# Reshaping a nanobody against ribosomal protein bS16

The target was bS16, a protein of the small subunit of the bacterial ribosome. The site lay across its β-strands and neighbouring loops, where exposed aromatic side chains were bordered by basic residues and the charged end of a helix.

Target sequence: MATVIRLTRMGRKKKPFYRIVVTDSRKRRDGGWIESIGFYNPLANPVVVKFDAERLSYWKGVGAKMSERVEKLTK

Starting nanobody: QLQLVESGGGLVQAGGSLRLSCTASGSTGNMGWFRQGPGKEREFVAYIFSRSGGTYYADSVKGRFTISRDNAKNTLYLQMNSLKSEDTAVYYCAADDVSGGIFYEVWGKGTRVTVSS

Modelled complex:
């Protein structure tokens, strides 16, 4: 299974709001996801990142790769 | 495919309150509210996590709006208090469709809220 933890945008380009999702790396960005584990609101002041640490740990433990953006946000 | 139907919009004076509803035709994961004001881009309002029940709000509505979910009625709510003219918008419900093995984003058609001064 080629599993990736990455961002998908819910908001508009100028008003972004992102999900943090677990998806199959072979699928297109708009092809759906396996699980939604959090969100990233870059418009919040301060910026808000919220995620389910238990689910993140699980997926990392079974070999999921994080995108660079997700790695930086979940440090 | 999952259907979302919003209701509860209308005309209200500044300082007033409204409660929006969004009824889902099937199983949903995480859900949220977004809005689009006149001449503006659609923006985030509030979000609720299905697993934890955790809630999150845009700064502009925090303390005034409350998102909640009634699982028995398969309905998402947005209680809007202390309404301002800036809250005038079409409000959209969004949800994860979890009925299949792969989750997809679904949007409602929206309900209009007009806040008069």
């Amino acid at each position: 299974m080629a599993t990736v933890i990455r961002l998908t945008r819910m908001g508009r380009k100028k008003k972004p709001f992102y999900r943090i999702v677990v998806t199959d790396s072979r699928k297109r960005r708009d092809g759906g996801w396996i699980e939604s584990i959090g969100f990233y609101n870059p418009l919040a002041n301060p910026v808000v990142v919220k995620f389910d640490a238990e689910r993140l740990s699980y997926w990392k433990g079974v070999g999921a790769k994080m995108s660079e953006r997700v790695e930086k946000l979940t440090k | 495919q999952l259907q979302l139907v919003e209701s509860g919009g209308g005309l209200v004076q500044a300082g007033g309150s409204l409660r929006l509803s969004c009824t889902a035709s099937g199983s949903t994961g995480n859900m949220g509210w977004f809005r689009q004001g006149p001449g503006k881009e659609r923006e985030f309002v509030a979000y609720i996590f299905s697993r934890s029940g955790g809630t999150y709000y845009a700064d502009s509505v925090k303390g005034r709006f409350t998102i909640s979910r009634d699982n028995a009625k398969n309905t998402l709510y947005l209680q809007m208090n202390s309404l301002k003219s800036e809250d005038t918008a079409v409000y959209y419900c969004a949800a994860d469709d979890v009925s299949g093995g792969i989750f997809y984003e679904v949007w409602g058609k929206g309900t209009r809220v007009t806040v008069s001064s």

Every effect on binding described here was judged by computer from a predicted interface, so neither structures nor outcomes were measured. Numbering is sequential along each chain and follows no antibody scheme.

At the start, the binder's framework residues F34, F44, Y47, F49 and Y56 covered a patch around target M10, F17 and F39. Binder residues 102 to 105, in CDR3, ran alongside target G31 to E35. Salt bridges joined binder E43 to target K15, binder R51 to target D52 and E54, and binder D96 and E105 to target R19. Each variant was made from the baseline, meaning the best design at that point.

## Y56F/E105D

The double replacement Y56F/E105D ranked worse than the starting design. Binder Y56 had rested against target F39 and K50, while E105 had touched target W33 and paired with R19. The variant could not be placed reliably, so its contacts were unknown. Either the missing hydroxyl or the shorter reach of aspartate could have been responsible.

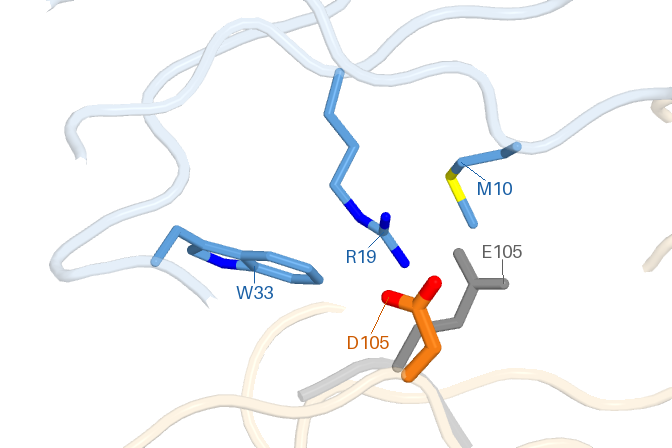
E105D with the variant laid onto the earlier pose, showing the old side chain in gray, the new in orange, and target M10, R19 and W33 in blue. In every panel, a dashed line is a polar contact in that particular model; the text follows the consensus of the predictions, so the two can differ.

## F103P

F103P was predicted to impair binding. Binder F103 had lain along target W33, I34 and E35, with a main-chain hydrogen bond to W33. No dependable pose emerged for the variant. Proline lacks an amide hydrogen and restricts the backbone, so it probably suited this strand-like pairing poorly.

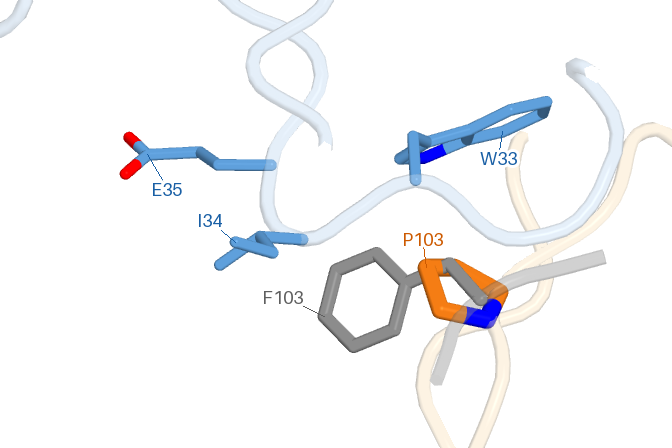
F103P beside target W33, I34 and E35.

## E105W

E105W left the ranking essentially unchanged and was not kept. The tryptophan stayed against target R19 and W33 and also reached M10, but the salt bridge to R19 went, as did the hydrogen bond from binder Y104 to the target G31 backbone. Added nonpolar contact may have offset the polar losses.

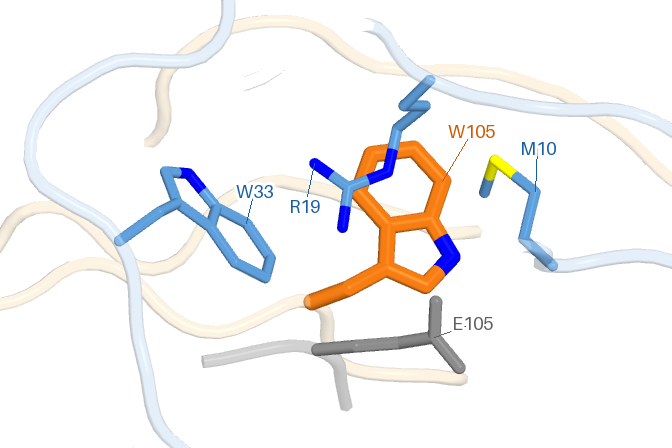
E105W with target M10, R19 and W33.

## F49M

F49M outperformed the starting design by a wide margin in silico and became the baseline. The phenylalanine had contacted target I37, G38 and F39, whereas methionine touched only F39, so the local contacts did not explain the gain. Possibly a slimmer, flexible side chain let the framework settle more comfortably against the target strand.

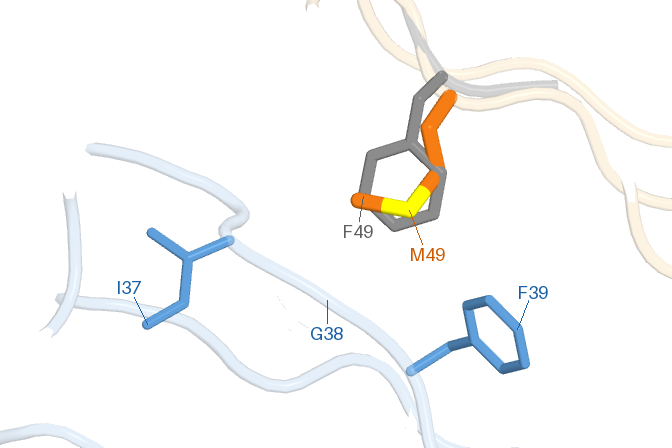
F49M next to target I37, G38 and F39.

## F103Y

On the M49 baseline, F103Y had a neutral predicted effect and was set aside. Tyrosine preserved the main-chain bond to target W33 and the contacts with W33 and E35, and added I34. Elsewhere, binder N30 lost its hydrogen bond to target S36. The extra hydroxyl found no hydrogen-bonding partner on the target.

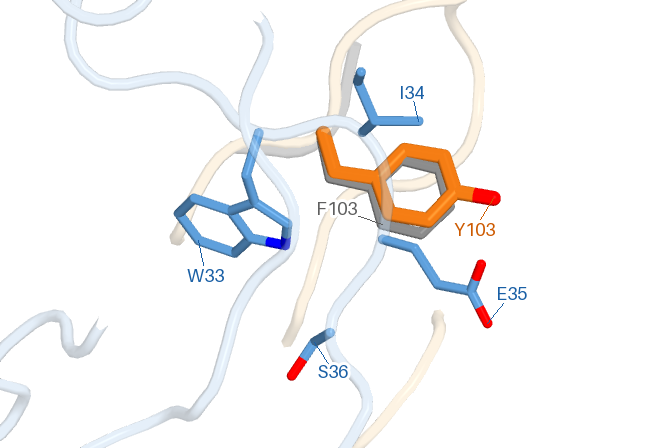
F103Y alongside target W33, I34, E35 and S36.

## I102V/F103M

I102V/F103M ranked level with the baseline, which stayed in place. Valine met target G32 and W33 as isoleucine had, and methionine reproduced the phenylalanine's contacts, including the backbone bond. Binder Y56 gained contact with target K50 but lost a hydrogen bond to N41. The bond from binder N30 to target S36 also went, as did the close approach of binder R51 to the like-charged target R55. An aromatic ring at 103 appeared dispensable in this setting.

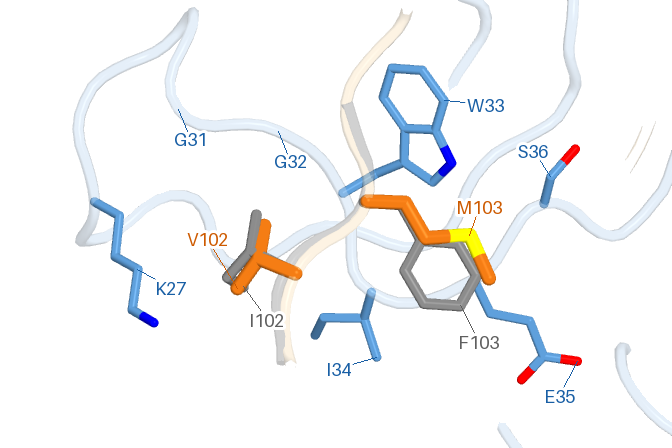
I102V/F103M with target K27 and the stretch from G31 to S36.

## M49I/E105M

The predicted effect of M49I/E105M was strongly negative. Isoleucine still touched target F39, and M105 lay against target M10, R19 and W33 without the salt bridge. Binder Y56 left target N41 for K50, and binder N30 lost its bond to target S36. Since E105W had given up the same salt bridge at no evident cost, the β-branched isoleucine was a plausible culprit, although neither replacement was tested alone.

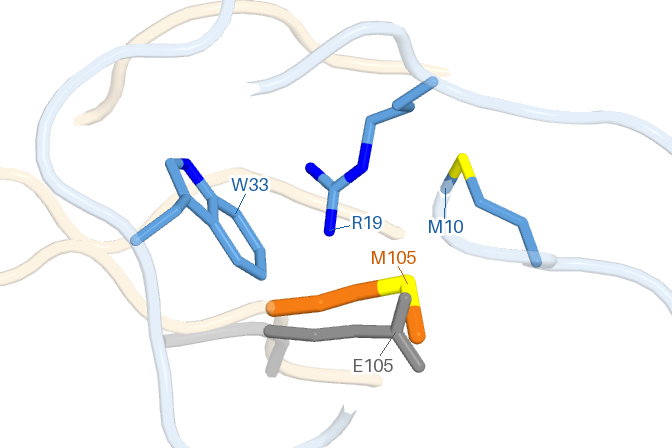
E105M among target M10, R19 and W33.

## Y47I/R51Q

Y47I/R51Q underperformed badly in silico. Binder Y47 had spanned target M10, F17 and F39, and isoleucine no longer reached M10. Binder R51 had formed salt bridges with target D52 and E54, whereas glutamine only grazed D52 and R55. The bond from binder N30 to target S36 disappeared too. Nonpolar contact and charge pairing were reduced together, so their shares in the result could not be separated.

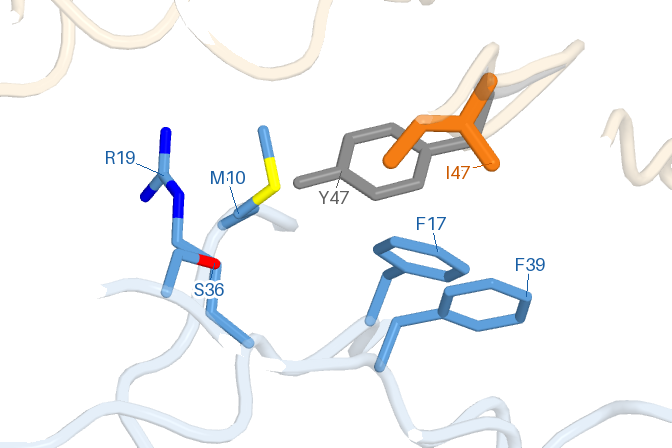
Y47I facing target M10, F17, R19, S36 and F39.

## Y47D

On its own, Y47D ranked far worse than the baseline. The prediction gave no trustworthy arrangement of the complex. The tyrosine had covered target M10, F17 and F39, and a short carboxylate would be expected to fill that space poorly while paying heavily to shed its water against a hydrophobic patch.

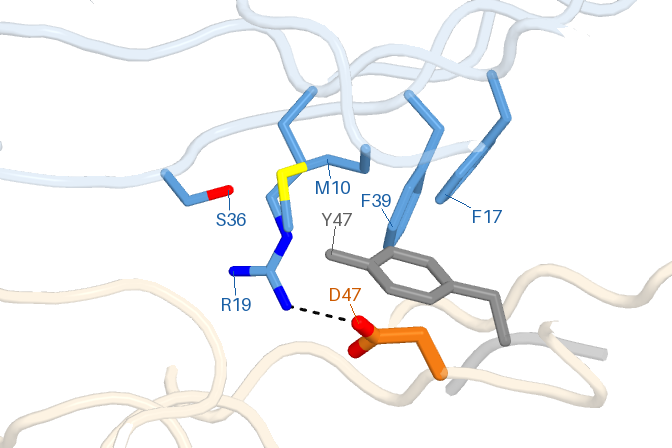
Y47D with target M10, F17, R19, S36 and F39.

## I102L/F103W

I102L/F103W was predicted to improve binding, and both replacements joined M49 in the baseline. Leucine retained target G32 and W33 and added I34. Tryptophan held the main-chain bond to W33, spread across target W33 to S36, and made a hydrogen bond to the I34 backbone. Broader coverage of this strand probably outweighed the loss of the bond between binder N30 and target S36, though the credit belonged to the pair.

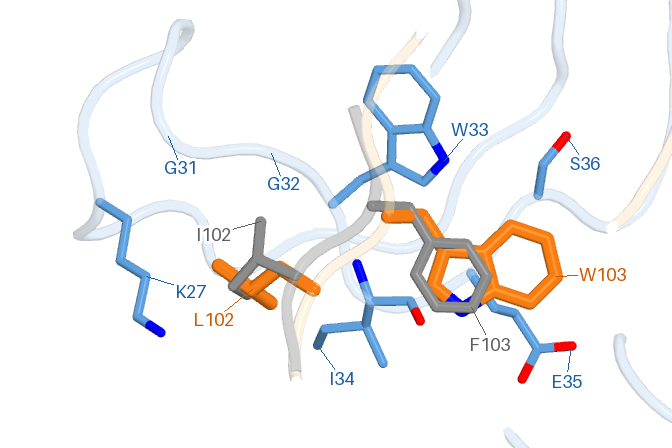
I102L/F103W beside target K27 and G31 through S36.

## R51H

R51H ranked worse than the new baseline. Arginine had bridged to both target D52 and E54, despite lying close to the positive R55. Histidine avoided that repulsion but engaged only D52, touching it and forming a hydrogen bond. A long, positively charged side chain seemed to serve this acidic pair better than a short, mostly neutral ring.

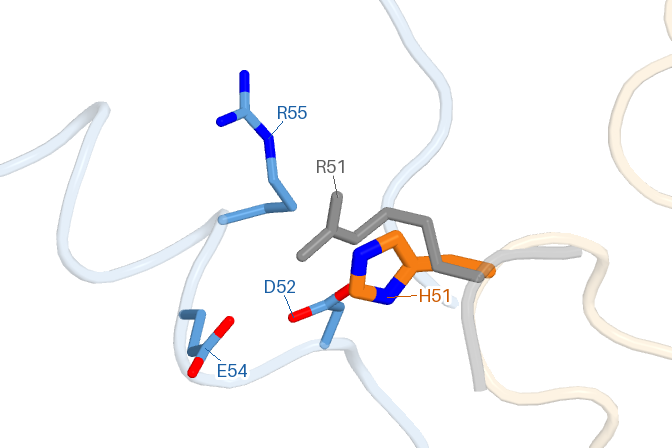
R51H near target D52, E54 and R55.

## L102S/W103F

For L102S/W103F, the predicted effect was large and negative. Serine made a hydrogen bond to target K27 but gave up leucine's contacts with G32, W33 and I34. Phenylalanine kept the backbone pairing with target W33 while losing the S36 contact and the bond to I34. Earlier baselines had carried F103 beside isoleucine, which suggested that the small, polar residue at 102 contributed to the drop.

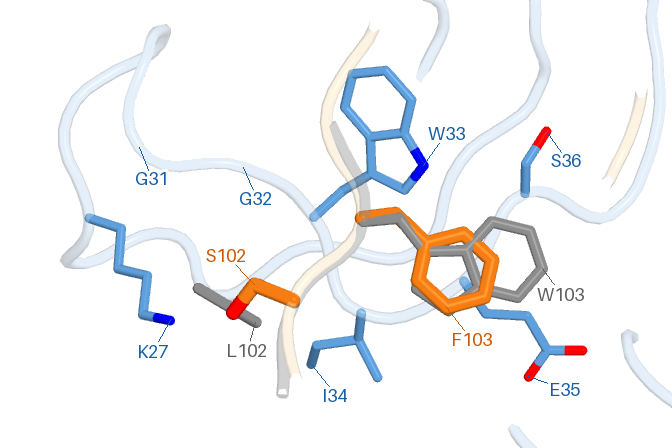
L102S/W103F with target K27 and the G31 to S36 segment.

## Y47H/Y56F

Y47H/Y56F was predicted to impair binding severely. The two binder tyrosines had flanked target F39, with Y47 also meeting M10 and F17, and Y56 meeting K50. The variant's pose was too uncertain to interpret. Histidine may have been too small and polar for the patch, but Y56F had also appeared in an earlier unfavorable pair and could not be cleared.

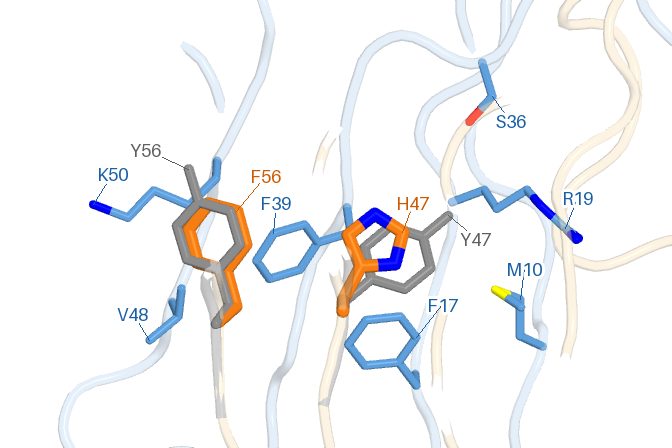
Y47H/Y56F laid onto the earlier pose, with target residues including M10, F17, F39 and K50.

## G101P

G101P outperformed the baseline in silico and was carried forward. Glycine had made no consistent target contact, and proline only brushed target I34. Around it, binder D96 gained a hydrogen bond to target S36 and binder E105 gained contact with target W33, while L102 lost target G32 and W103 lost its bond to the target I34 backbone. The benefit was probably indirect, with proline stiffening CDR3 in a suitable shape.

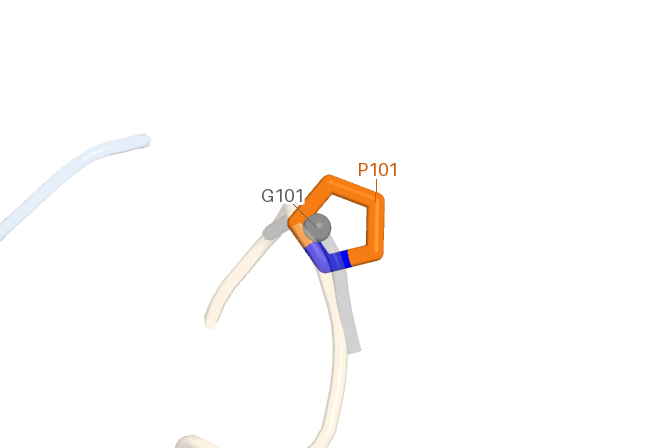
G101P, with no target residue close enough to be drawn.

## W103R

Against the P101 baseline, W103R ranked worse. Arginine kept the backbone bond and contact with target W33 but left I34, E35 and S36. Binder M49 came off target F39, and binder D96 lost its bond to target S36. New contacts from binder E41 to target K14 and from D96 to target W33 apparently did not compensate for the indole's broad surface.

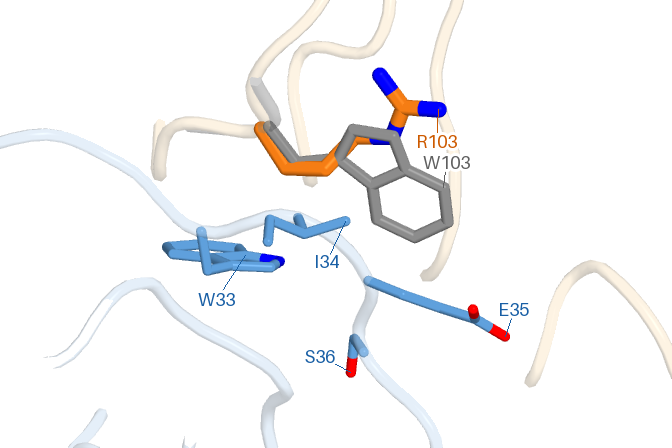
W103R alongside target W33, I34, E35 and S36.

## W103L/Y104W

W103L/Y104W underperformed in silico. Leucine reached the same target residues as tryptophan and kept the main-chain bond. W104 still lay over target G31 and G32, but lacked the tyrosine's hydrogen bond to the G31 backbone. Binder L102 regained target G32, while binder D96 lost its bond to target S36. The missing hydrogen bonds, the smaller side chain at 103, or both could have accounted for the result.

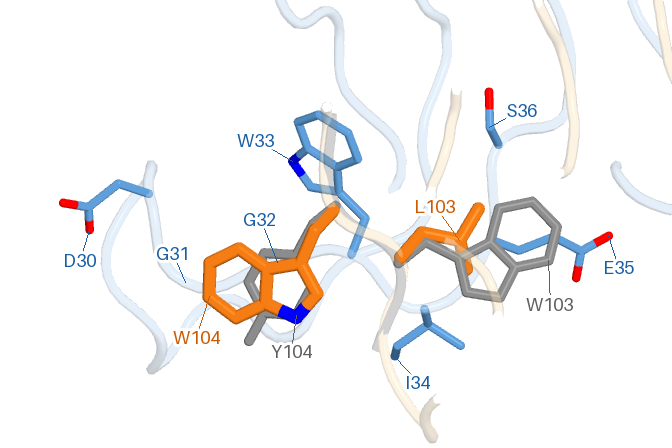
W103L/Y104W with target D30 through S36.

## The design carrying F49M/G101P/I102L/F103W

The best design combined F49M, G101P, I102L and F103W. It ranked far better than the starting nanobody, and its interface was predicted with confidence.

Final sequence: QLQLVESGGGLVQAGGSLRLSCTASGSTGNMGWFRQGPGKEREFVAYIMSRSGGTYYADSVKGRFTISRDNAKNTLYLQMNSLKSEDTAVYYCAADDVSGPLWYEVWGKGTRVTVSS

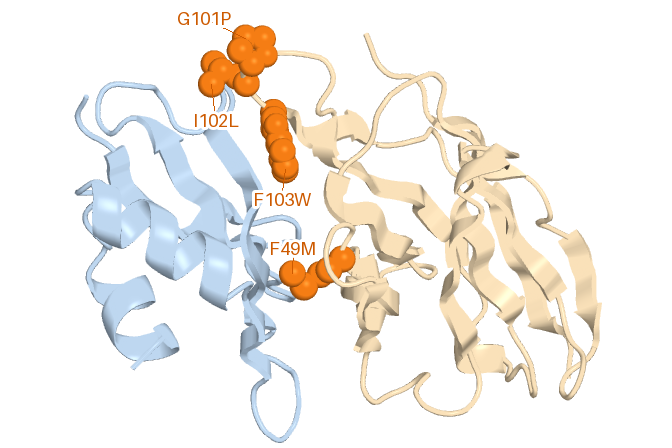
The final complex, with the target pale blue, the binder pale orange, and side chains that differ from the start as orange spheres.

## What bS16 wanted from a binder

Over target M10, F17 and F39, the predictions favored a largely aromatic binder surface that included Y47, with flexible methionine in preference to phenylalanine at 49. Every variant that replaced Y47 fared much worse, although only aspartate was tested alone. Y56 was safest left intact, on evidence from paired replacements only.

Along target G31 to S36, they favored proline at binder position 101, a hydrophobic residue at 102, and a large, mainly nonpolar residue at 103 whose backbone could pair with target W33. Leucine with tryptophan was the best combination tried. Proline and arginine at 103 were choices to avoid, as probably was serine at 102.

Among the polar contacts, the predictions favored arginine at binder position 51, facing target D52 and E54, and more tentatively tyrosine at 104 for its bond to target G31. Binder E105 remained paired with target R19, though tryptophan had been tolerated there. Extra contacts alone were a poor guide, since F49M brought a large predicted gain while that side chain touched less of the target.